# A helical minibinder against bacterial RNA 2',3'-cyclic phosphodiesterase

An exposed helix poses an awkward chemical problem: a binder must cover its nonpolar side chains without stranding the nearby acids and amides away from water. The site on this bacterial RNA 2',3'-cyclic phosphodiesterase presented just such a mixture. All structures and binding outcomes here were predicted by computer, and none came from an experiment.

Target sequence: MKRLFFALWPSDEVRKQTNTFNHSINAGGLKKVKADNLHVSLVFLGNVDAESEILIRQSVDNISVKPFSVYFDRLDFWRKPRILCLSTAKYDAQLLKLVDALKCTVEQCGIKIEDRPYKPHVTLARKAHKLIDVDVLPIEWTADSFCLVESFSTPDGVHYQVLQRWDFE

Starting binder, 72 residues: NEEEREERSRKLAILIRILVQKGGKPSKEELELLEKLGGSLSEEQIAQLRAAMQGASEEDKEVYERLIRAAQ

Here is the predicted structure of the unmutated complex.
């Protein structure tokens, strides 16, 4: 069983820009996300067995999406997961098309996906207790691919391994 | 056990649907999974699998025919 999800994985330039902003936030008690772990989640799969992983990989090959960007222009606090994240109220319809196509495909492979509104975000820190009042200059996250990613715990925290990448267009 | 057989049957049905939707050449992973999940096939599944074979190589057709033969 692997803990899997689909995500947008940043270029080196986008990762550096986002990480620089993250380190500019001065607040105690936060567990900041490592630069290598910065991403935009698309669909969470949960625990997936080896056979279902093959079915999913083969099924998503047919998804066709054109490149797009997400402009993250605000800092939000989400109380339930206790995270500080970059967010946006405005994004390209291609992002929603990708998320909906991935959800539909995964459900056809026998994995139940919760029917909740998709909210694009970049998690910056965990163990947050409140919103932090800082100005956010927009950060452009360009997207020209989506990835299947494995999540696993280590003594040093959560690690992510990109297992496969599908290029747009 | 019954739960494992039911889960295997559901995965087989999903795999056959994927192969039919793609039409033509199955991947090596798909063929290996088809062999692993193989078992009783319904008449409808056999017809669907034969339709998928039209695009397959001769080696891959042998896998499909073996599965169909075992299911009869």
């Amino acid at each position: 069983m692997k803990r899997l999800f689909f995500a947008l994985w940043p270029s080196d330039e986008v990762r550096k820009q986002t990480n620089t902003f993250n380190h500019s936030i001065n607040a105690g008690g936060l567990k900041k996300v490592k630069a290598d772990n910065l991403h935009v989640s698309l669909v969470f799969l949960g625990n997936v067995d080896a056979e279902s992983e093959i079915l999913i990989r083969q099924s998503v090959d047919n998804i066709s999406v054109k490149p797009f960007s997400v402009y993250f222009d605000r800092l939000d606090f989400w109380r339930k997961p206790r995270i500080l994240c970059l967010s946006t109220a405005k994004y390209d319809a291609q992002l929603l098309k990708l998320v909906d196509a991935l959800k539909c495909t995964v459900e056809q492979c026998g994995i139940k996906i919760e029917d909740r509104p998709y909210k694009p975000h970049v998690t910056l820190a965990r163990k947050a207790h409140k919103l932090i009042d800082v100005d956010v200059l927009p950060i452009e996250w360009t997207a020209d691919s989506f990835c299947l990613v494995e999540s696993f715990s280590t003594p040093d925290g959560v690690h992510y391994q990109v297992l496969q990448r599908w290029d747009f267009e | 056990n019954e739960e494992e057989r039911e889960e295997r049957s559901r995965k087989l049905a999903i795999l056959i649907r994927i192969l039919v939707q793609k039409g033509g050449k199955p991947s090596k992973e798909e063929l290996e999974l088809l062999e692993k999940l193989g078992g009783s096939l319904s008449e409808e599944q056999i017809a669907q699998l034969r339709a998928a074979m039209q695009g397959a190589s001769e080696e891959d057709k042998e896998v499909y025919e073996r599965l169909i033969r075992a299911a009869q």

In the starting model, binder helices 1 and 2 met around target Leu55. The target's Asp49 and Glu51 formed an acidic edge, Gln58 lay further along the Leu55 helix, and Gln108 and Cys109 offered a neighbouring surface. A script chose the mutations, and each design was compared with the baseline, the best design up to that point. Mutations always refer to the binder.

## The helices around target Leu55 and Gln58

The first design combined Glu29Asp, Leu33Val and Leu37Ile in helix 2. Glu29 had hydrogen-bonded to target Gln58, Leu33 had rested on Glu51, Ile54 and Leu55, and Leu37 had grazed Glu51. The combination was predicted to be severely damaging, and no reliable binding arrangement emerged. The shorter valine may have failed to span the three residues that leucine covered, though it was not tested alone.

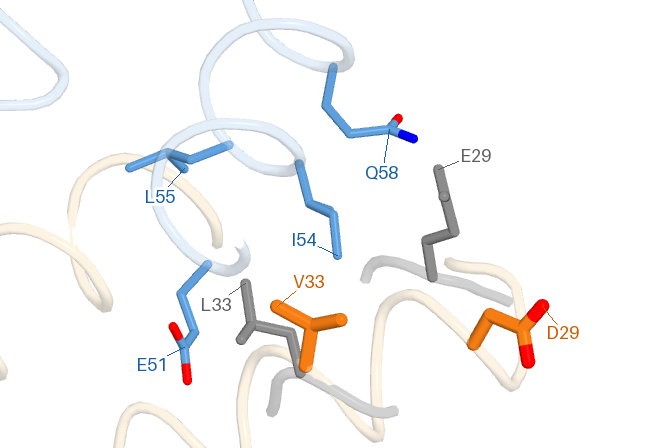
Leu33Val and Glu29Asp beside target Glu51, Ile54, Leu55 and Gln58, with old side chains gray, new ones orange and target residues blue. Dashes in these pictures mark polar contacts in a single prediction; the text goes by what most predictions agree on, which may be fewer bonds.

Leu15Lys and Glu29Gly replaced a nonpolar contact with target Leu55 and the hydrogen bond to Gln58. This pair came out far behind in the prediction, without a trustworthy placement. Lysine would put a charge against a hydrocarbon surface, while glycine removes the side chain and tends to loosen helices.

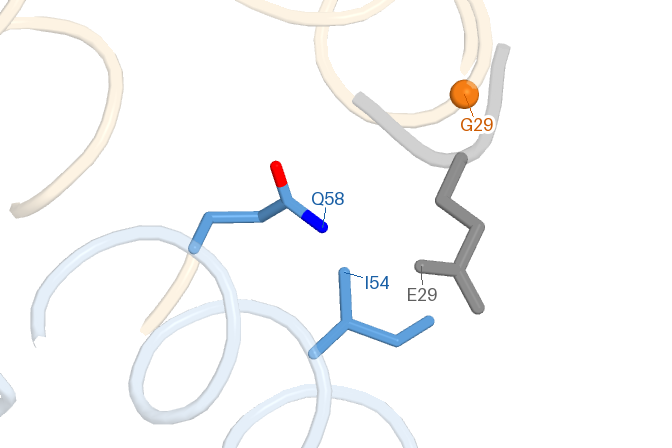
Glu29Gly overlaid on the baseline pose, with target Ile54 and Gln58.

Next came Glu7Arg, Glu29Lys and Ala51Gln. Glu7 had sat near the like charge of target Asp49, Glu29 had bonded to Gln58, and Ala51 in helix 3 had no persistent contact. Together they were predicted to be highly damaging, leaving the binder's position uncertain. Arginine might have complemented Asp49, but any such benefit could not be separated from the other changes.

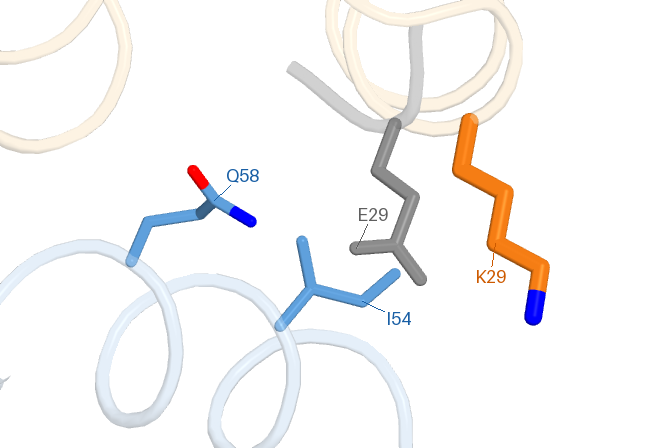
Glu29Lys near target Ile54 and Gln58.

Lys11Arg, Ile14Leu and Leu33Met each kept the chemical class of the original. Lys11 had formed salt bridges with target Asp49 and Glu51 and leaned on Glu51 and Leu55. Ile14 had touched Leu55 and Cys109, while Leu33 covered Glu51, Ile54 and Leu55. The design fell far behind in the prediction and yielded no dependable complex. All three positions bordered Leu55, suggesting that shape mattered there as well as charge and hydrophobicity.

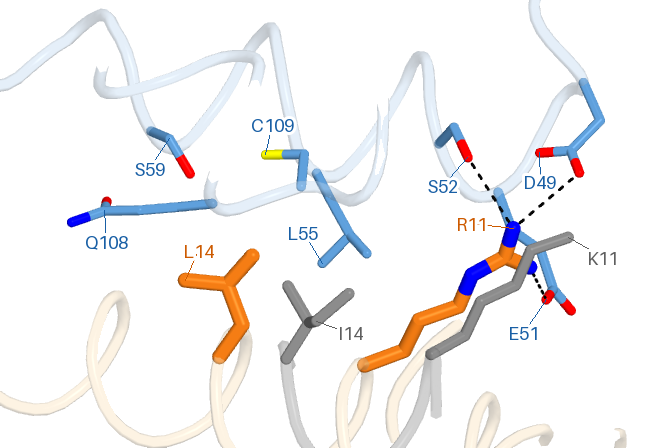
Lys11Arg and Ile14Leu among target Asp49, Glu51, Leu55 and Cys109.

Ile14Val, Glu29Asp and Glu30Met altered the contact with target Leu55 and Cys109, the hydrogen bond to Gln58, and the packing against Gln58, respectively. The trio was predicted to be strongly advantageous and became the baseline. Val14 kept both partners, Asp29 now lay against Ile54, and Met30 still rested on Gln58. Valine preserved isoleucine's branching with less bulk, and methionine may have covered the glutamine without the cost of partly burying a charge. No mutation could be credited alone, but Asp29, also present in the first design, was evidently acceptable in this company.

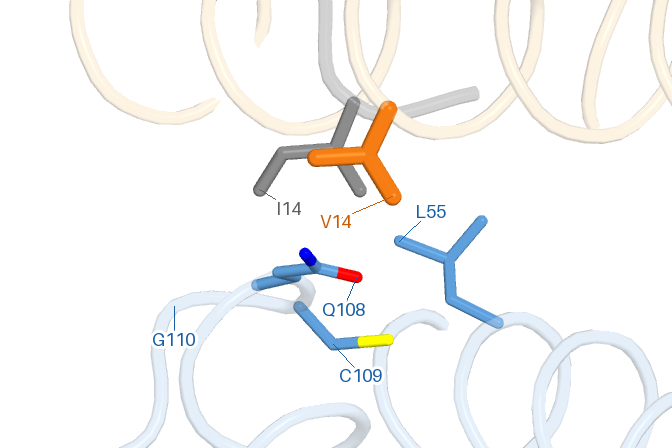
Ile14Val with target Leu55, Gln108, Cys109 and Gly110.

## The rim beside target Glu51 and Ile54

From this baseline came Asp29Lys, Leu37Asn and Leu49Phe. Asp29 had touched target Ile54, Leu37 had brushed Glu51, and Leu49 in helix 3 had no steady partner on the target. The prediction put the design far behind, with no convincing docked structure. Reversing a charge near the start of helix 2, where acids are generally favorable, may have hurt, as may replacing two leucines that could support the fold.

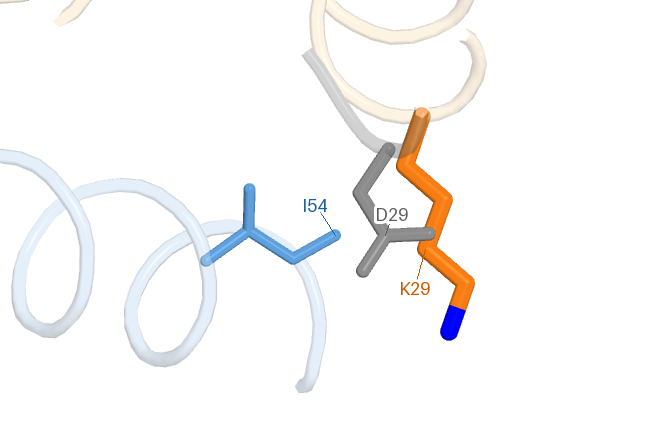
Asp29Lys beside target Ile54.

Leu15Met, Gln21His and Leu37Glu changed one contact with target Leu55 and two glancing ones, with Asn62 and Glu51 respectively. Their effect was predicted to be very damaging, and the interface could not be modelled reliably. Glu37 could have repelled Glu51, and flexible methionine may have fitted Leu55 less well than leucine.

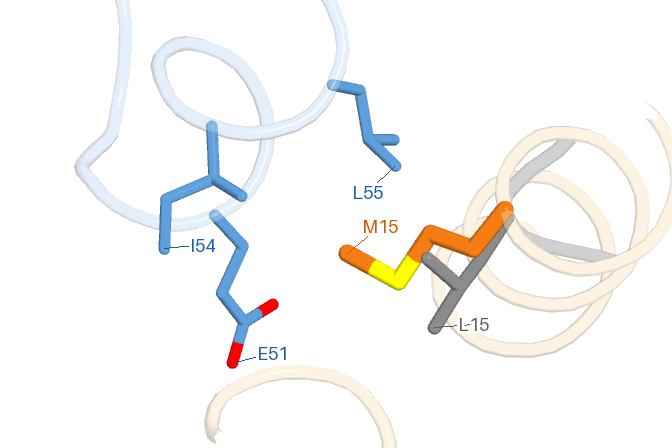
Leu15Met overlaid on the baseline pose, with target Glu51, Ile54 and Leu55.

## Behind the binding face

Leu31Arg in helix 2 and Gln54Ala in helix 3 replaced residues with no lasting target contact. The pair was predicted to be tolerated, finishing about level, and the baseline was kept. Neither new side chain engaged the target, consistent with the lack of change.

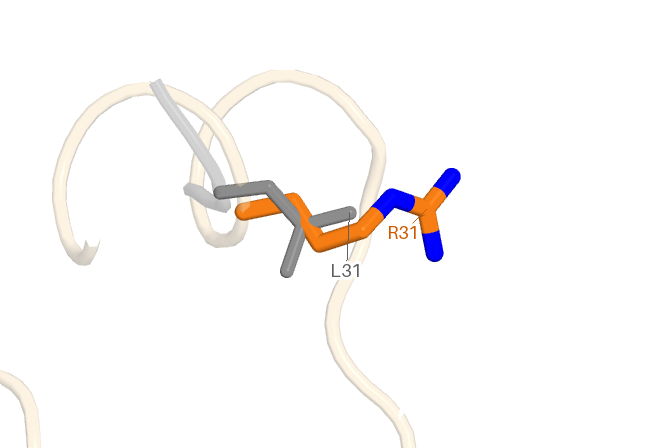
Leu31Arg, with no target residue close enough to draw.

Leu49Ala and Leu67Val shortened side chains in helices 3 and 4, again with no steady target contact. This design came out plainly behind in the prediction. The replacements did not reach the target either, so interface contacts offered no explanation. Smaller side chains may have weakened the binder's internal packing.

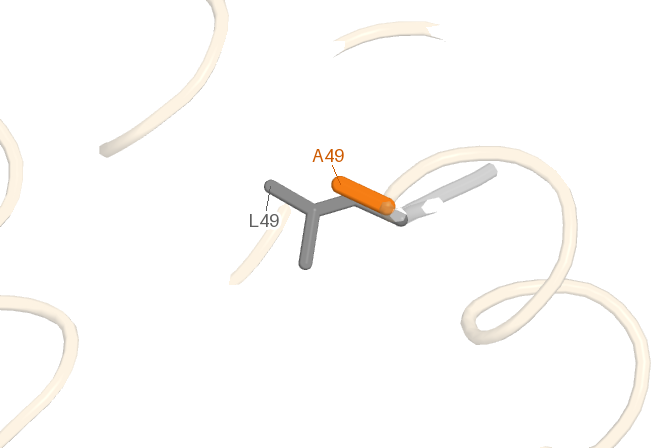
Leu49Ala, with no target residue within drawing range.

## Helix 1 along target Leu55 and Cys109

Leu15His and Ile18Phe introduced rings where Leu15 had met target Leu55 and Ile18 had met both Leu55 and Gln58. The change was predicted to be heavily damaging, with no credible bound orientation. Flat, rigid rings may have fitted poorly in place of branched chains, and histidine also added polarity beside Leu55.

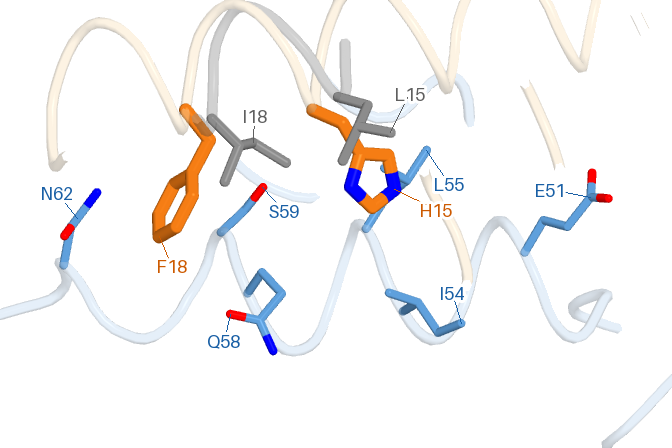
Ile18Phe and Leu15His overlaid on the baseline pose, near target Ile54, Leu55 and Gln58.

Ile18Phe was then paired with Arg10Ala. Besides Ile18's contacts with target Leu55 and Gln58, this involved Arg10's hydrogen bond to the Cys109 backbone. The design landed far behind in the prediction, its placement unresolved. Alanine could not supply that side-chain bond, and phenylalanine may have crowded the interface.

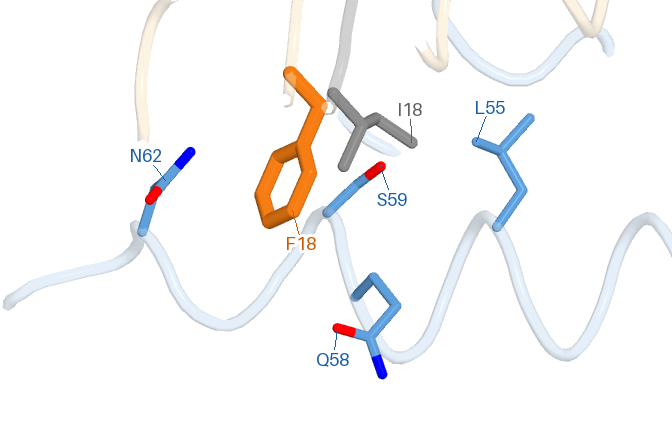
Ile18Phe with target Leu55, Gln58, Ser59 and Asn62.

Arg10Gln and Ile18Tyr varied the same two sites, one bonded to target Cys109 and the other packed on Leu55 and Gln58. These too were predicted to be severely damaging, and no clear binding mode appeared. Glutamine can donate hydrogen bonds but lacks arginine's reach. Every aromatic at position 18 had now accompanied a large loss, suggesting limited room, although none was tested singly.

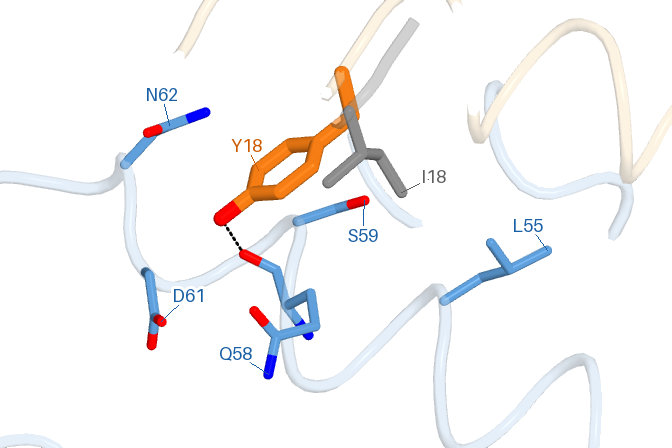
Ile18Tyr near target Leu55, Gln58, Asp61 and Asn62.

Arg10Tyr and Leu37Ile changed the hydrogen bond to target Cys109 and the light contact with Glu51. The pair came out far behind in the prediction. Tyr10 bonded to the Gln108 backbone and packed on Gly110, while Ile37 made no stable contact. New contacts thus did not ensure a better design. Arginine's positive charge may have better suited the backbone carbonyls at this helix end, or isoleucine may have disturbed the binder's helix 2.

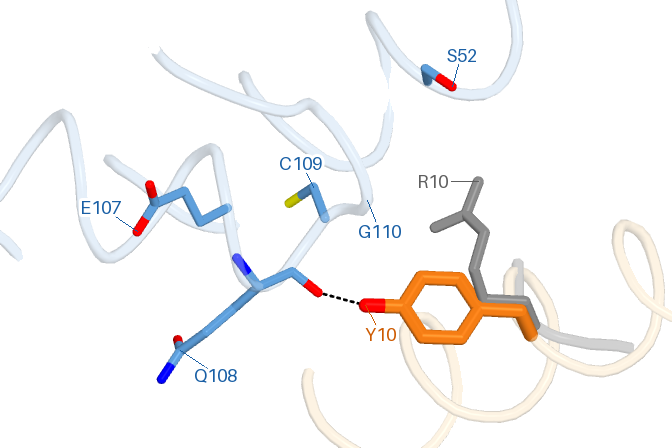
Arg10Tyr beside target Gln108, Cys109 and Gly110.

Ala13Ser in helix 1 was combined with Gln54Ala, and neither original residue had a sustained target contact. The design was predicted to be clearly advantageous and became the baseline. Neither replacement engaged the target, but binder Arg17 regained a hydrogen bond to the Gln108 backbone seen in the starting model. Ser13, one turn away, may have influenced Arg17. That remained an inference, since Gln54Ala had previously been tried only alongside Leu31Arg.

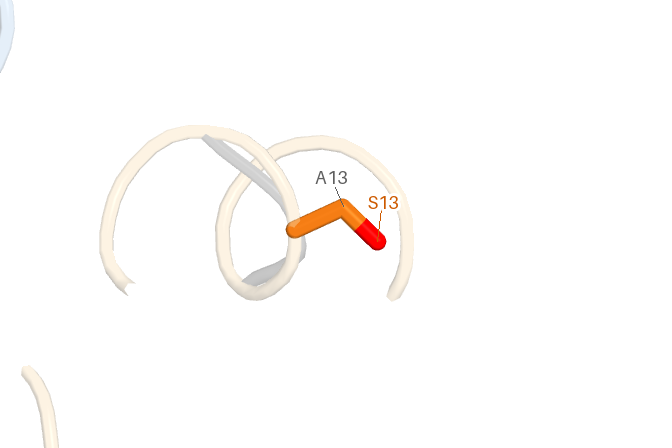
Ala13Ser, with no target residue near enough to show.

## The flanks at target Gln108 and Gln58

Val14Met, Arg17Ala and Met30Phe replaced, in order, the packing on target Leu55 and Cys109, the bond to Gln108, and the contact with Gln58. The prediction placed the design far behind and gave no secure arrangement. Alanine removed a hydrogen-bond donor, while the two larger side chains may have held the surfaces apart.

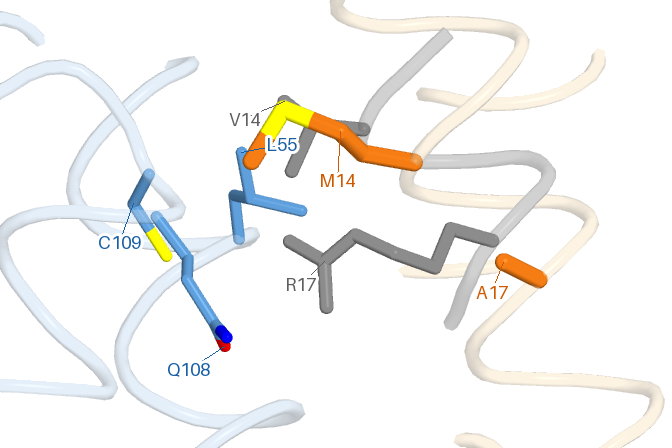
Val14Met and Arg17Ala with target Leu55, Gln108 and Cys109.

Met30Glu restored the starting residue against target Gln58, while Leu37Arg replaced the leucine skimming Glu51. The combination was predicted to be highly damaging, with no well-defined complex. Arginine's potential attraction to Glu51 did not rescue it. The result fitted a preference for methionine at position 30, but every design that replaced Leu37 had also fared badly.

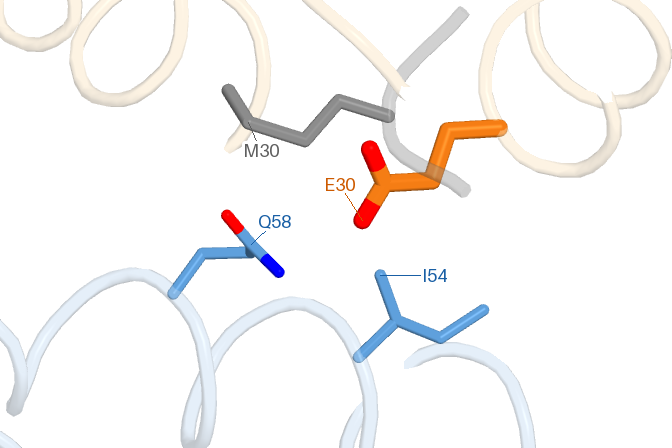
Met30Glu overlaid on the baseline pose, with target Ile54 and Gln58.

## What the site asks of a binder

The best design carried Ala13Ser, Ile14Val, Glu29Asp, Glu30Met and Gln54Ala. It came out far ahead of the start in the prediction, with a confidently modelled interface.

Final binder: NEEEREERSRKLSVLIRILVQKGGKPSKDMLELLEKLGGSLSEEQIAQLRAAMAGASEEDKEVYERLIRAAQ

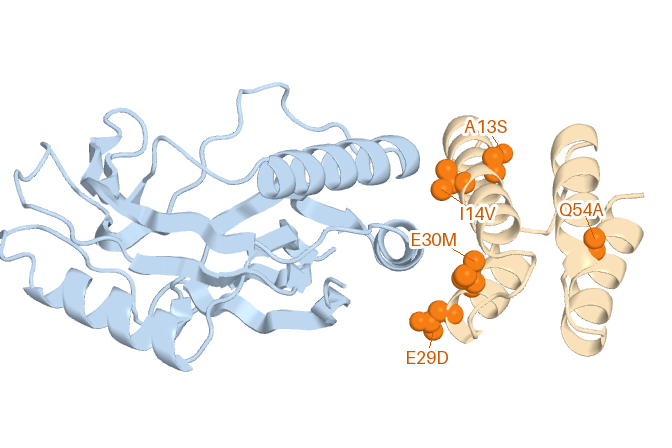
The final complex, with the target pale blue, the binder pale orange and side chains differing from the start as orange spheres.

The predictions favored a compact aliphatic cluster around target Leu55, built from binder Val14, Leu15, Ile18 and Leu33. Target Gln58 was covered by Ile18 and uncharged Met30, and hydrogen-bonded to binder Ser27. Asp29 kept no steady contact in the final model.

Long basic side chains held the perimeter. Binder Lys11 paired with target Asp49 and Glu51, Lys36 with Glu51, and Lys22 with Asp61 while also bonding to the Gln58 backbone. Binder Arg10 and Arg17 reached the backbone of Cys109 and Gln108, respectively.

The predictions disfavored designs with aromatics at 18, longer side chains at 14, lysine or glycine at 29, or replacements for Arg10 and the leucines at 15, 33 and 37. Shrinking Leu49 and Leu67, away from the target, was also unfavorable. Because mutations came in groups, these cautions apply most firmly to the combinations tried. Overall, the models favored a close nonpolar fit over Leu55, ringed by positive charges and backed by a well-packed binder.